# Substitutions in a nanobody modelled against an ArsR family regulator

The target was an ArsR family transcriptional regulator from Candidatus Woesearchaeota.

Target sequence: MERRSKDQIIKEIIKILEKGELSVNEIARKIKANWSTTNNALELLKGLEIVKEIITTPKIRIFRLIKKKG

Starting nanobody, numbered sequentially along the chain: QVQLVESGGGLVQAGDSLTLSCAASGRTSSGNVMGWFRQHPGKEREFVASIIVRIGLTYYADSVKGRFTISRDDVKNMVYLQMNSLKPEDTAVYYCAAVARGLLFKDGRDADYWGQGTQVTVSS

This is the structural model for those sequences.
Amino acid sequence: MERRSKDQIIKEIIKILEKGELSVNEIARKIKANWSTTNNALELLKGLEIVKEIITTPKIRIFRLIKKKG
Amino acid sequence: QVQLVESGGGLVQAGDSLTLSCAASGRTSSGNVMGWFRQHPGKEREFVASIIVRIGLTYYADSVKGRFTISRDDVKNMVYLQMNSLKPEDTAVYYCAAVARGLLFKDGRDADYWGQGTQVTVSS
Repeated sequence: MERRSKDQIIKEIIKILEKGELSVNEIARKIKANWSTTNNALELLKGLEIVKEIITTPKIRIFRLIKKKG
Repeated sequence: QVQLVESGGGLVQAGDSLTLSCAASGRTSSGNVMGWFRQHPGKEREFVASIIVRIGLTYYADSVKGRFTISRDDVKNMVYLQMNSLKPEDTAVYYCAAVARGLLFKDGRDADYWGQGTQVTVSS
């Protein structure tokens, strides 16, 4: 039985985003978490200015890590 | 706009403990991540530890896990590195670093601010 802390979920999201931009659905699938959990973590990271939402449509939200290189 | 000042370095014996402090001043409210790097003689800076200050989430280099602890005091704008079970290979200049936006990755390229460094010397 696997239980992950909020901190672990956040670390997993950060790790997969190091590889590129991903949608909420893609992130949720890769970390094996539900959409709501994933979305809430991304909103927290966005508010902390650690990630950036680069595409927002009714169907898709895409995020990336904030980096210095433009 | 942000100044980082390290303190707490010195000469200790193997097995000793030491606490480094990093005081951040200026417009520190924009700094989300702070951390520590170290530079051994003749080598490039290497990552030691970092903390996402507002939520307390920490990262450590494998070489220091279990021995070092990074922590914060949000009220004082301080970040600490508690170093236990020190070894001669921990001898280095330790630098505090901060990034206003994003993360502080192990290569340090994203760091916005650096301190001047504090020497830690661990004798056998």

All structures and binding changes were predicted by computer rather than measured in the laboratory.

## CDR2 and the target's helices

The predicted affinity conferred by I55->V and L57->R fell far below that of the baseline, the starting nanobody. In CDR2, I55 had rested on target L48, and L57 on target D7, I10 and K11. The mutant had no reliable pose. Shortening one hydrophobic side chain and placing a positive charge near target K11 could each have contributed.

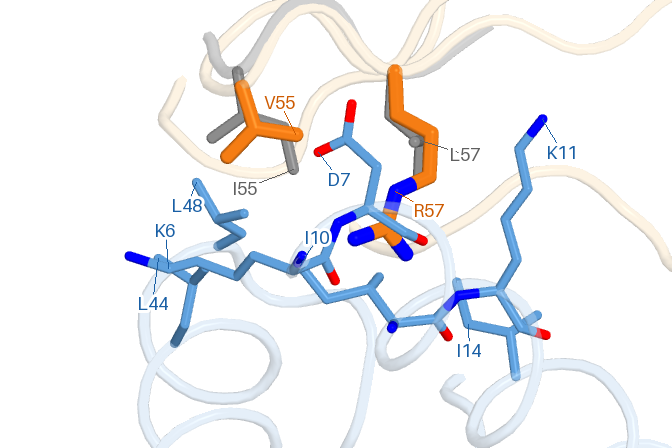
I55->V and L57->R overlaid on the baseline pose near target D7, I10, K11 and L48, with old side chains gray, new ones orange and target residues blue. In every panel, a dashed line is a polar contact in that particular model; the text goes by what most predictions agree on, which may be fewer bonds.

With R54->K and Y59->P in place, the target was predicted to be engaged far worse than by the baseline. R54 had lain against target L48, and Y59 against target K11, but the mutant could not be placed with confidence. Lysine preserved the charge, whereas proline removed an aromatic ring and constrained the backbone, making it the likelier culprit.

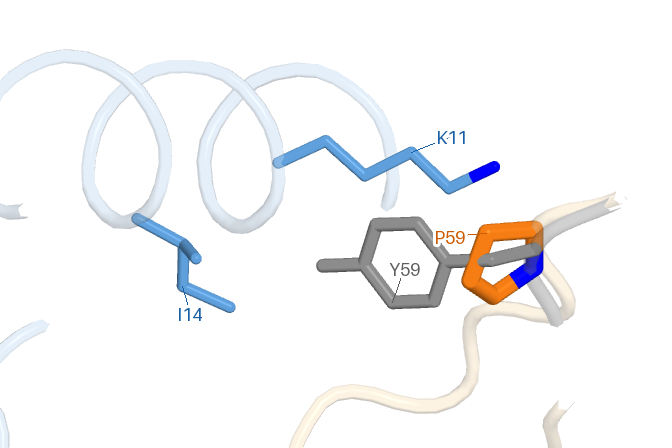
Y59->P overlaid on the baseline pose beside target K11 and I14.

Relative to the baseline, I52->K and D110->S made the nanobody a much poorer predicted binder. I52 had made a hydrophobic contact with target I50, while D110 in CDR3 had leaned on target K68. No dependable pose emerged. Burying a charge against isoleucine would be costly, although the serine's share of the loss was unknown.

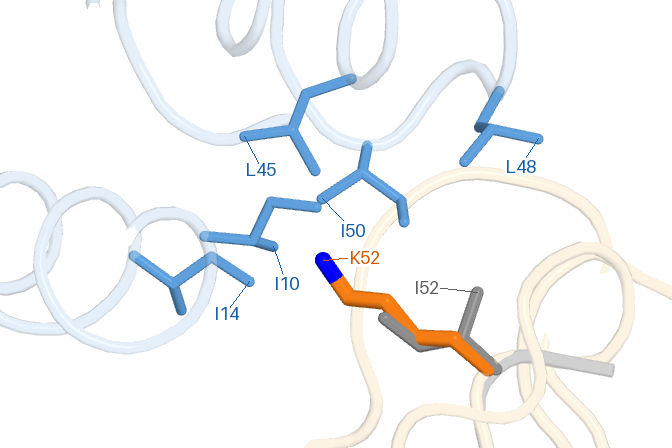
I52->K overlaid on the baseline pose near target L48 and I50.

The computed binding outcome for L57->M and D110->Y, compared with the baseline, was a loss. The pose became uncertain, so nothing could be said about what replaced the contacts of L57 with target D7, I10 and K11, or of D110 with target K68. Methionine remained hydrophobic but may have fitted less well than branched leucine.

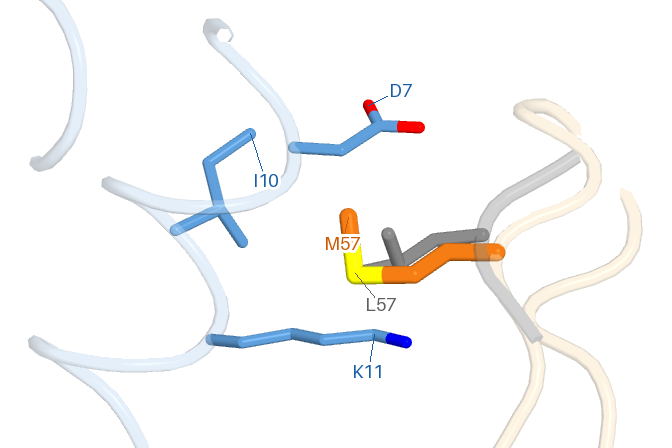
L57->M beside target D7, I10 and K11.

## The loops around the binding site

Predicted binding after F105->Y and R109->H remained comparable to the baseline. F105 in CDR3 had sat against target L65, whereas tyrosine only grazed target L65 and K67. Neither residue at binder position 109 made a lasting contact. This edge of the interface appeared to tolerate looser packing.

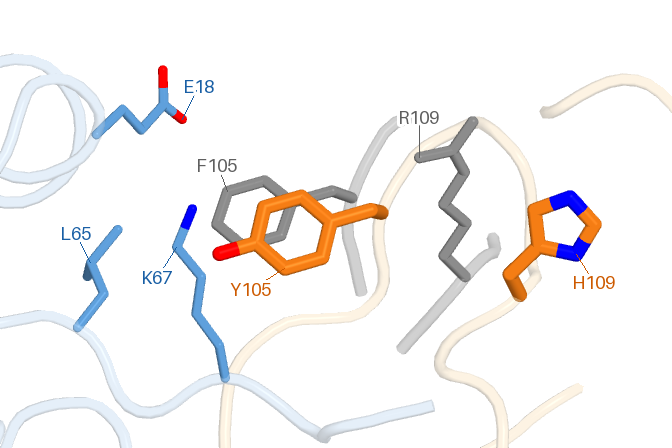
F105->Y and R109->H, with target E18, L65 and K67.

The modelled affinity conferred by N32->R and T58->Y trailed that of the baseline. N32 in CDR1 had only brushed target L48, and the backbone of T58 had formed a hydrogen bond to target K11. Both replacements were bulkier and might have crowded the site, but the mutant's pose was too uncertain to tell.

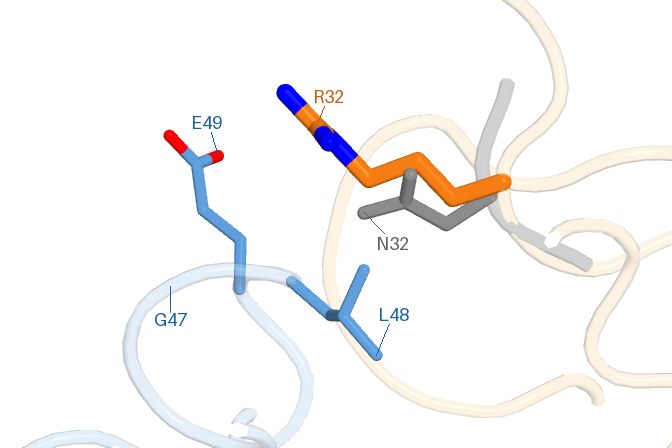
N32->R near target G47, L48 and E49.

With R54->Y and L57->G in place, predicted engagement of the target was far worse than with the baseline. No convincing complex was obtained. Glycine left no side chain to cover target D7, I10 and K11, while tyrosine put a rigid ring where flexible arginine had met target L48. Either could have unsettled CDR2.

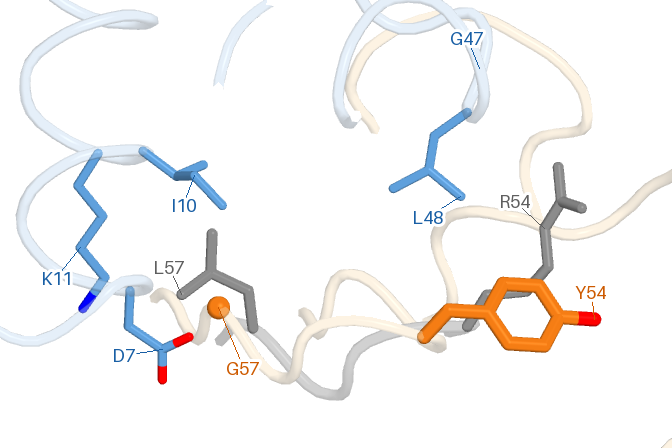
R54->Y and L57->G near target D7, I10, K11 and L48.

Relative to the baseline, R54->K and G102->E made the nanobody a far weaker binder in the model. R54 had contacted target L48, and G102 in CDR3 had joined target E49 through a hydrogen bond between the two backbones. The mutant lacked a reliable pose. Glutamate plausibly obstructed that close approach and brought a like charge toward target E49.

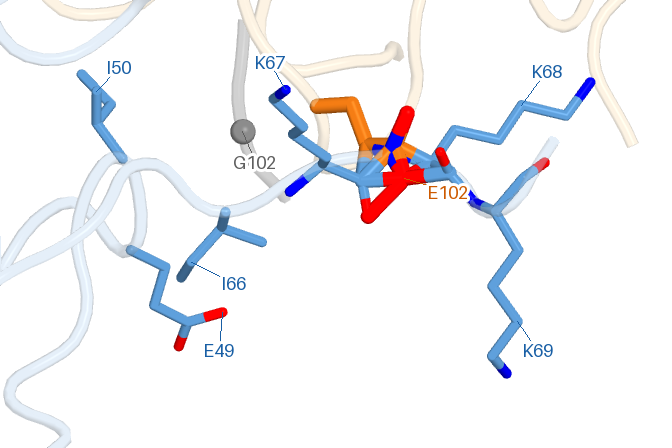
G102->E near target E49, I50 and I66.

## CDR3, the target's loops and neighbouring contacts

The predicted binding outcome for L57->V and R101->Y, measured against the baseline model, was a wash. Valine kept leucine's contacts with target D7, I10 and K11. R101 had touched target E49 and I66, forming a salt bridge with E49. Tyrosine gave up the bridge, lay against target I66 and K68, and made a backbone hydrogen bond with K68.

Elsewhere, binder I55 reached target L44 and binder D110 gained a backbone hydrogen bond with target K68, while binder F105 left target L65. These gains and losses may have cancelled.

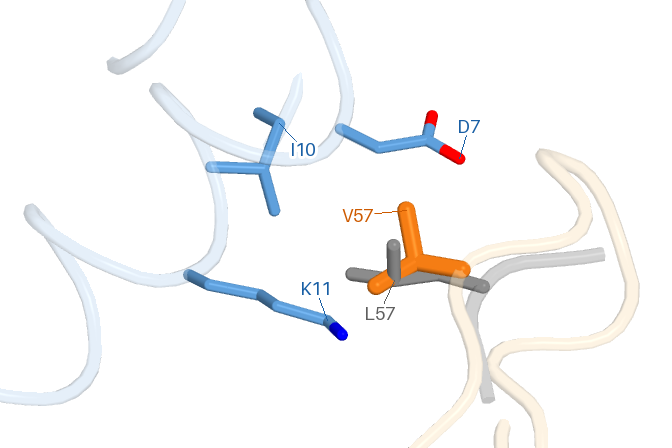
L57->V beside target D7, I10 and K11.

Computed binding after F105->Y and R109->S stayed level with the baseline. Tyrosine again traded phenylalanine's packing on target L65 for glancing contacts, here with target L65, I66 and K67. Serine just reached target K68, where arginine had made no steady contact. Neither substitution was retained.

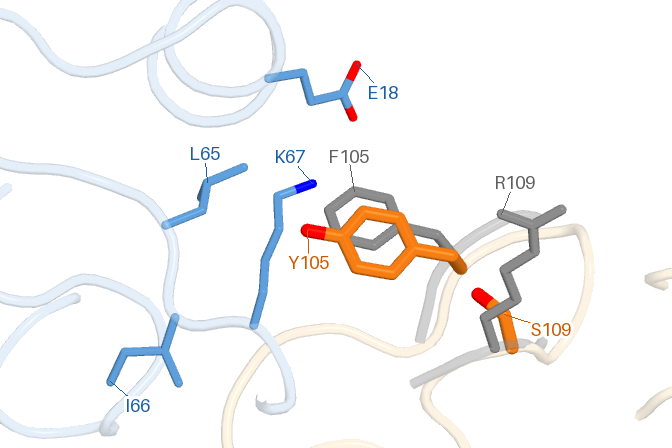
F105->Y and R109->S, with target E18, L65, I66 and K67.

The predicted affinity conferred by L103->I and D112->N roughly equalled that of the baseline. Isoleucine covered the same hydrophobic patch as leucine, formed by target I14, I50 and L65. Neutral asparagine lost the salt bridge to target K68, and binder R101 slipped off target I66. A new backbone hydrogen bond between binder A111 and target K68 may have compensated.

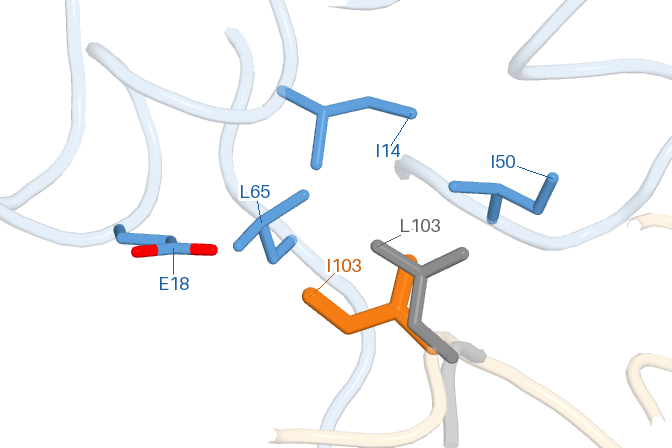
L103->I among target I14, I50 and L65.

With T58->A and L103->M in place, the target was predicted to be engaged better than by the baseline. A58 kept the hydrogen bond to target K11, as this required only the backbone. M103 stayed on target I14 and I50 but no longer packed against target L65, and binder A111 gained a backbone hydrogen bond with target K68. Flexible methionine may have let CDR3 settle more favorably, though the substitutions were not tested separately. Both entered the baseline.

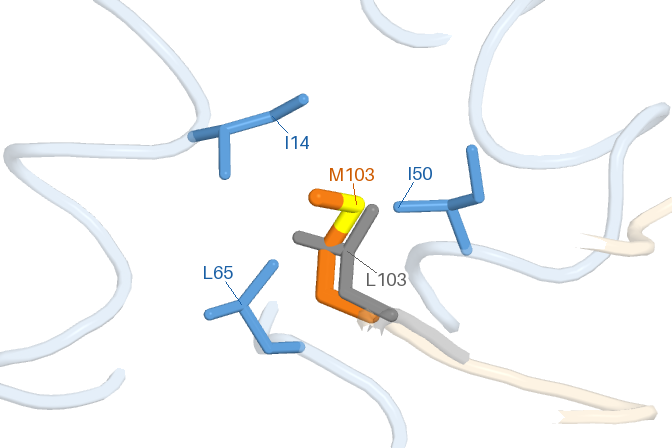
L103->M among target I14, I50 and L65.

Relative to this new baseline, L57->H and G102->Y made the nanobody a much poorer predicted binder. No trustworthy pose remained. Histidine put a polar ring where leucine had covered target D7, I10 and K11. Tyrosine added bulk where glycine's backbone had bonded to target E49, and, like glutamate before it, may not have fitted.

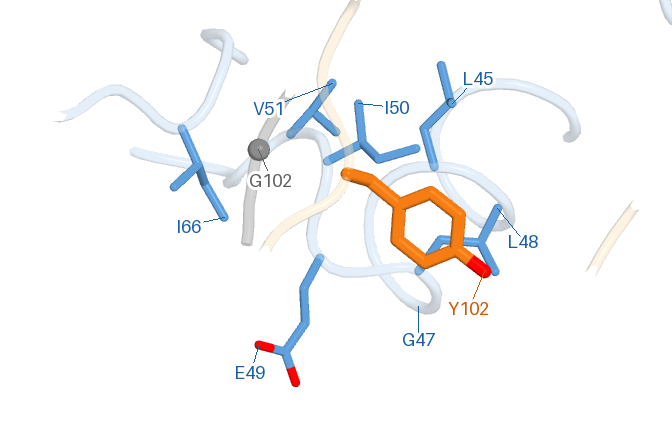
L57->H's companion substitution, G102->Y, overlaid on the baseline pose near target L48, E49 and I50.

The modelled binding outcome for G31->D and D110->Y, compared with the baseline, was a draw. Binder position 31 made no steady contact in either form. Y110 extended aspartate's contact with target K68 to include K67, but the hydrogen bond between binder A111 and target K68 disappeared. Tolerance of Y110 here suggested that L57->M had caused the earlier loss, although the baseline had since changed.

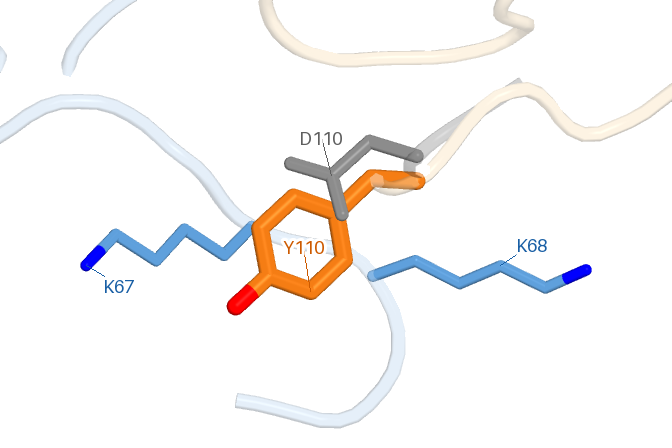
D110->Y beside target K67 and K68.

## Both sides of the interface

Predicted binding after S30->R and L57->V improved on the baseline. Neither serine nor arginine at position 30 in CDR1 held a contact with the target. Valine stayed against target D7 and K11 but drew back from I10, while binder D112 gained packing against target K68. These contacts did not clearly explain the gain. Both substitutions were carried into the baseline.

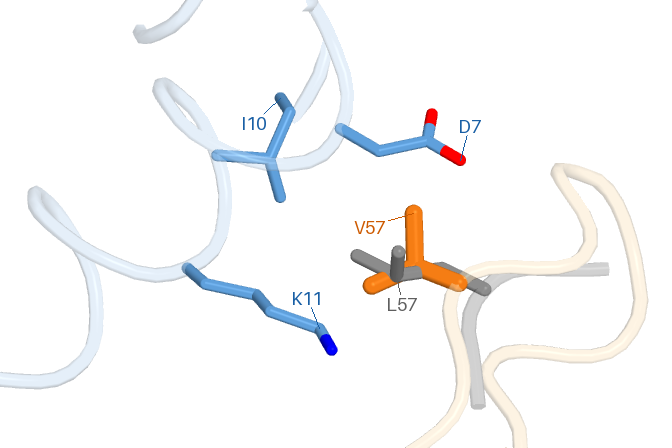
L57->V near target D7, I10 and K11.

The computed affinity conferred by R101->K and M103->L fell short of the updated baseline. Lysine preserved the salt bridge to target E49 but lost arginine's contact with target I66. Leucine, like methionine, touched target I14 and I50. Binder D110 gained packing on target K68, while binder F105 lost target L65. Keeping the charge pair was evidently not enough to offset the other changes.

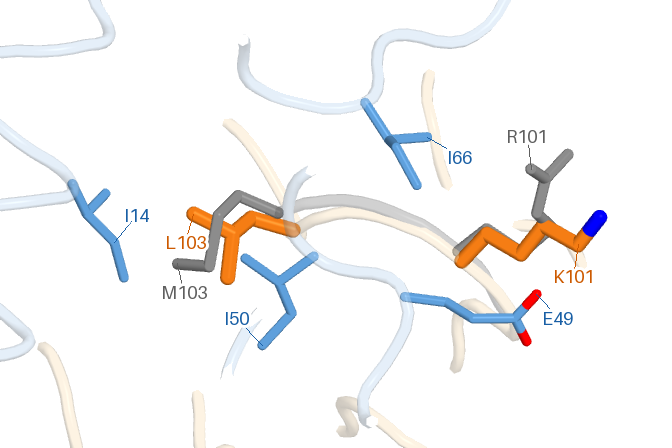
R101->K and M103->L near target I14, E49, I50 and I66.

With R101->W and D110->N in place, the target was engaged worse than by the baseline in the prediction. Tryptophan lay against target E49 and K68, without arginine's salt bridge or its contact with target I66. N110, like aspartate, only skimmed target K68. Binder F105 also left target E18 and L65, and binder A111 lost its hydrogen bond to target K68, suggesting a wider disturbance of CDR3.

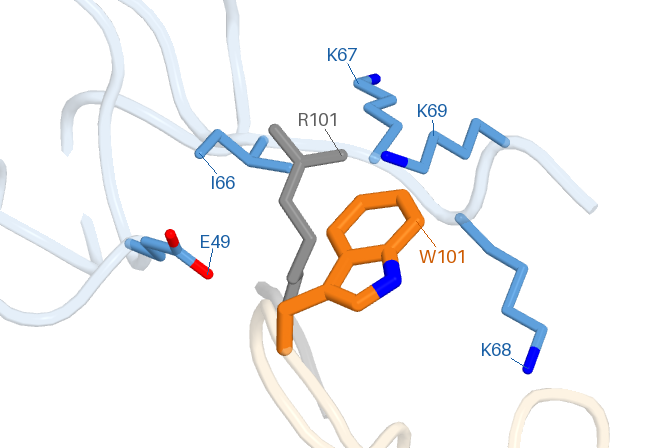
R101->W near target E49, I66 and K68.

Relative to the baseline, G31->Q and V57->K made the nanobody a far poorer predicted binder. G31 had no lasting contact, whereas V57 had rested on target D7 and K11. The mutant's placement was uncertain. Lysine was the more plausible cause, since it brought a long, positive side chain toward target K11, as arginine had earlier.

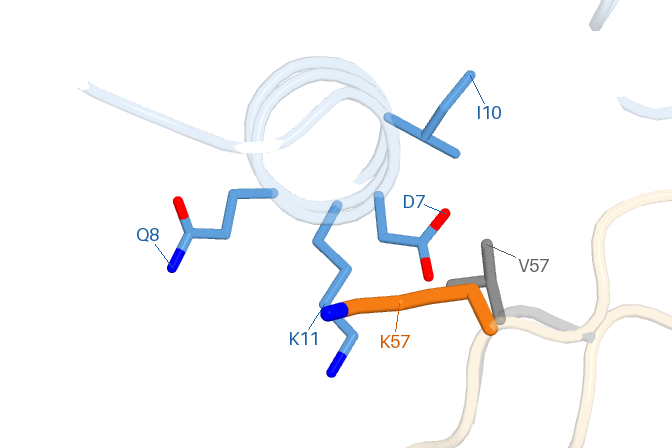
V57->K overlaid on the baseline pose near target D7, I10 and K11.

The predicted binding outcome for R54->K and Y59->W, compared with the baseline, was a gain. Lysine maintained arginine's contact with target L48. Tryptophan kept tyrosine's contact with target K11 and also reached target I14, although binder D112 lost some packing on target K68. The larger ring plausibly helped by covering more hydrophobic surface. This result also pointed to Y59->P and G102->E as the causes of the earlier losses involving R54->K. Both new substitutions were kept.

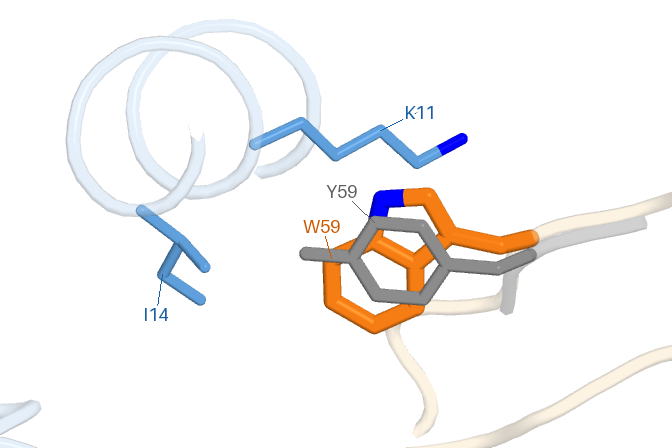
Y59->W beside target K11 and I14.

## The resulting interface

The best design carried S30->R, R54->K, L57->V, T58->A, Y59->W and L103->M. It had a confidently modelled interface and was predicted to bind far better than the starting nanobody.

Final sequence: QVQLVESGGGLVQAGDSLTLSCAASGRTSRGNVMGWFRQHPGKEREFVASIIVKIGVAWYADSVKGRFTISRDDVKNMVYLQMNSLKPEDTAVYYCAAVARGMLFKDGRDADYWGQGTQVTVSS

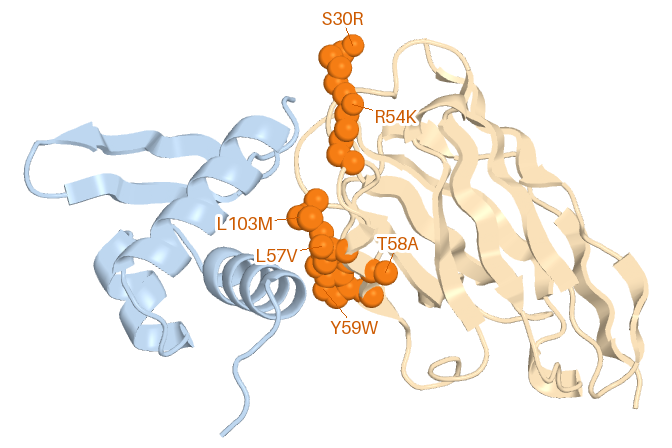
The final complex, with the target pale blue, the binder pale orange and the side chains that differ from the start shown as orange spheres.

Because substitutions came in pairs, preferences at single positions remained inferences. In CDR2, the predictions favored hydrophobic I52 against target I50, I55 against target L44 and L48, and lysine or arginine at position 54 alongside target L48. Position 57 suited a compact, branched side chain, with valine touching target D7, I10 and K11 in the final model. Small A58 preserved the backbone bond to target K11, and the large aromatic W59 spanned target K11 and I14.

In CDR3, the predictions favored R101 against target E49 and I66, G102 for the close backbone pairing with target E49, and a hydrophobic residue, notably methionine, at position 103 on target I14 and I50. Binder F105 covered target E18 and L65, while binder A111 and D112 held target K68 through a backbone hydrogen bond and a salt bridge. Binder positions 105, 109, 110 and 112 accepted some variation.

The predictions argued against lysine at binder position 52, proline at 59, bulky replacements for G102, and positive, polar or absent side chains at 57. Overall, they favored close hydrophobic packing on the target's helices and enough room for backbone hydrogen bonds along its loops.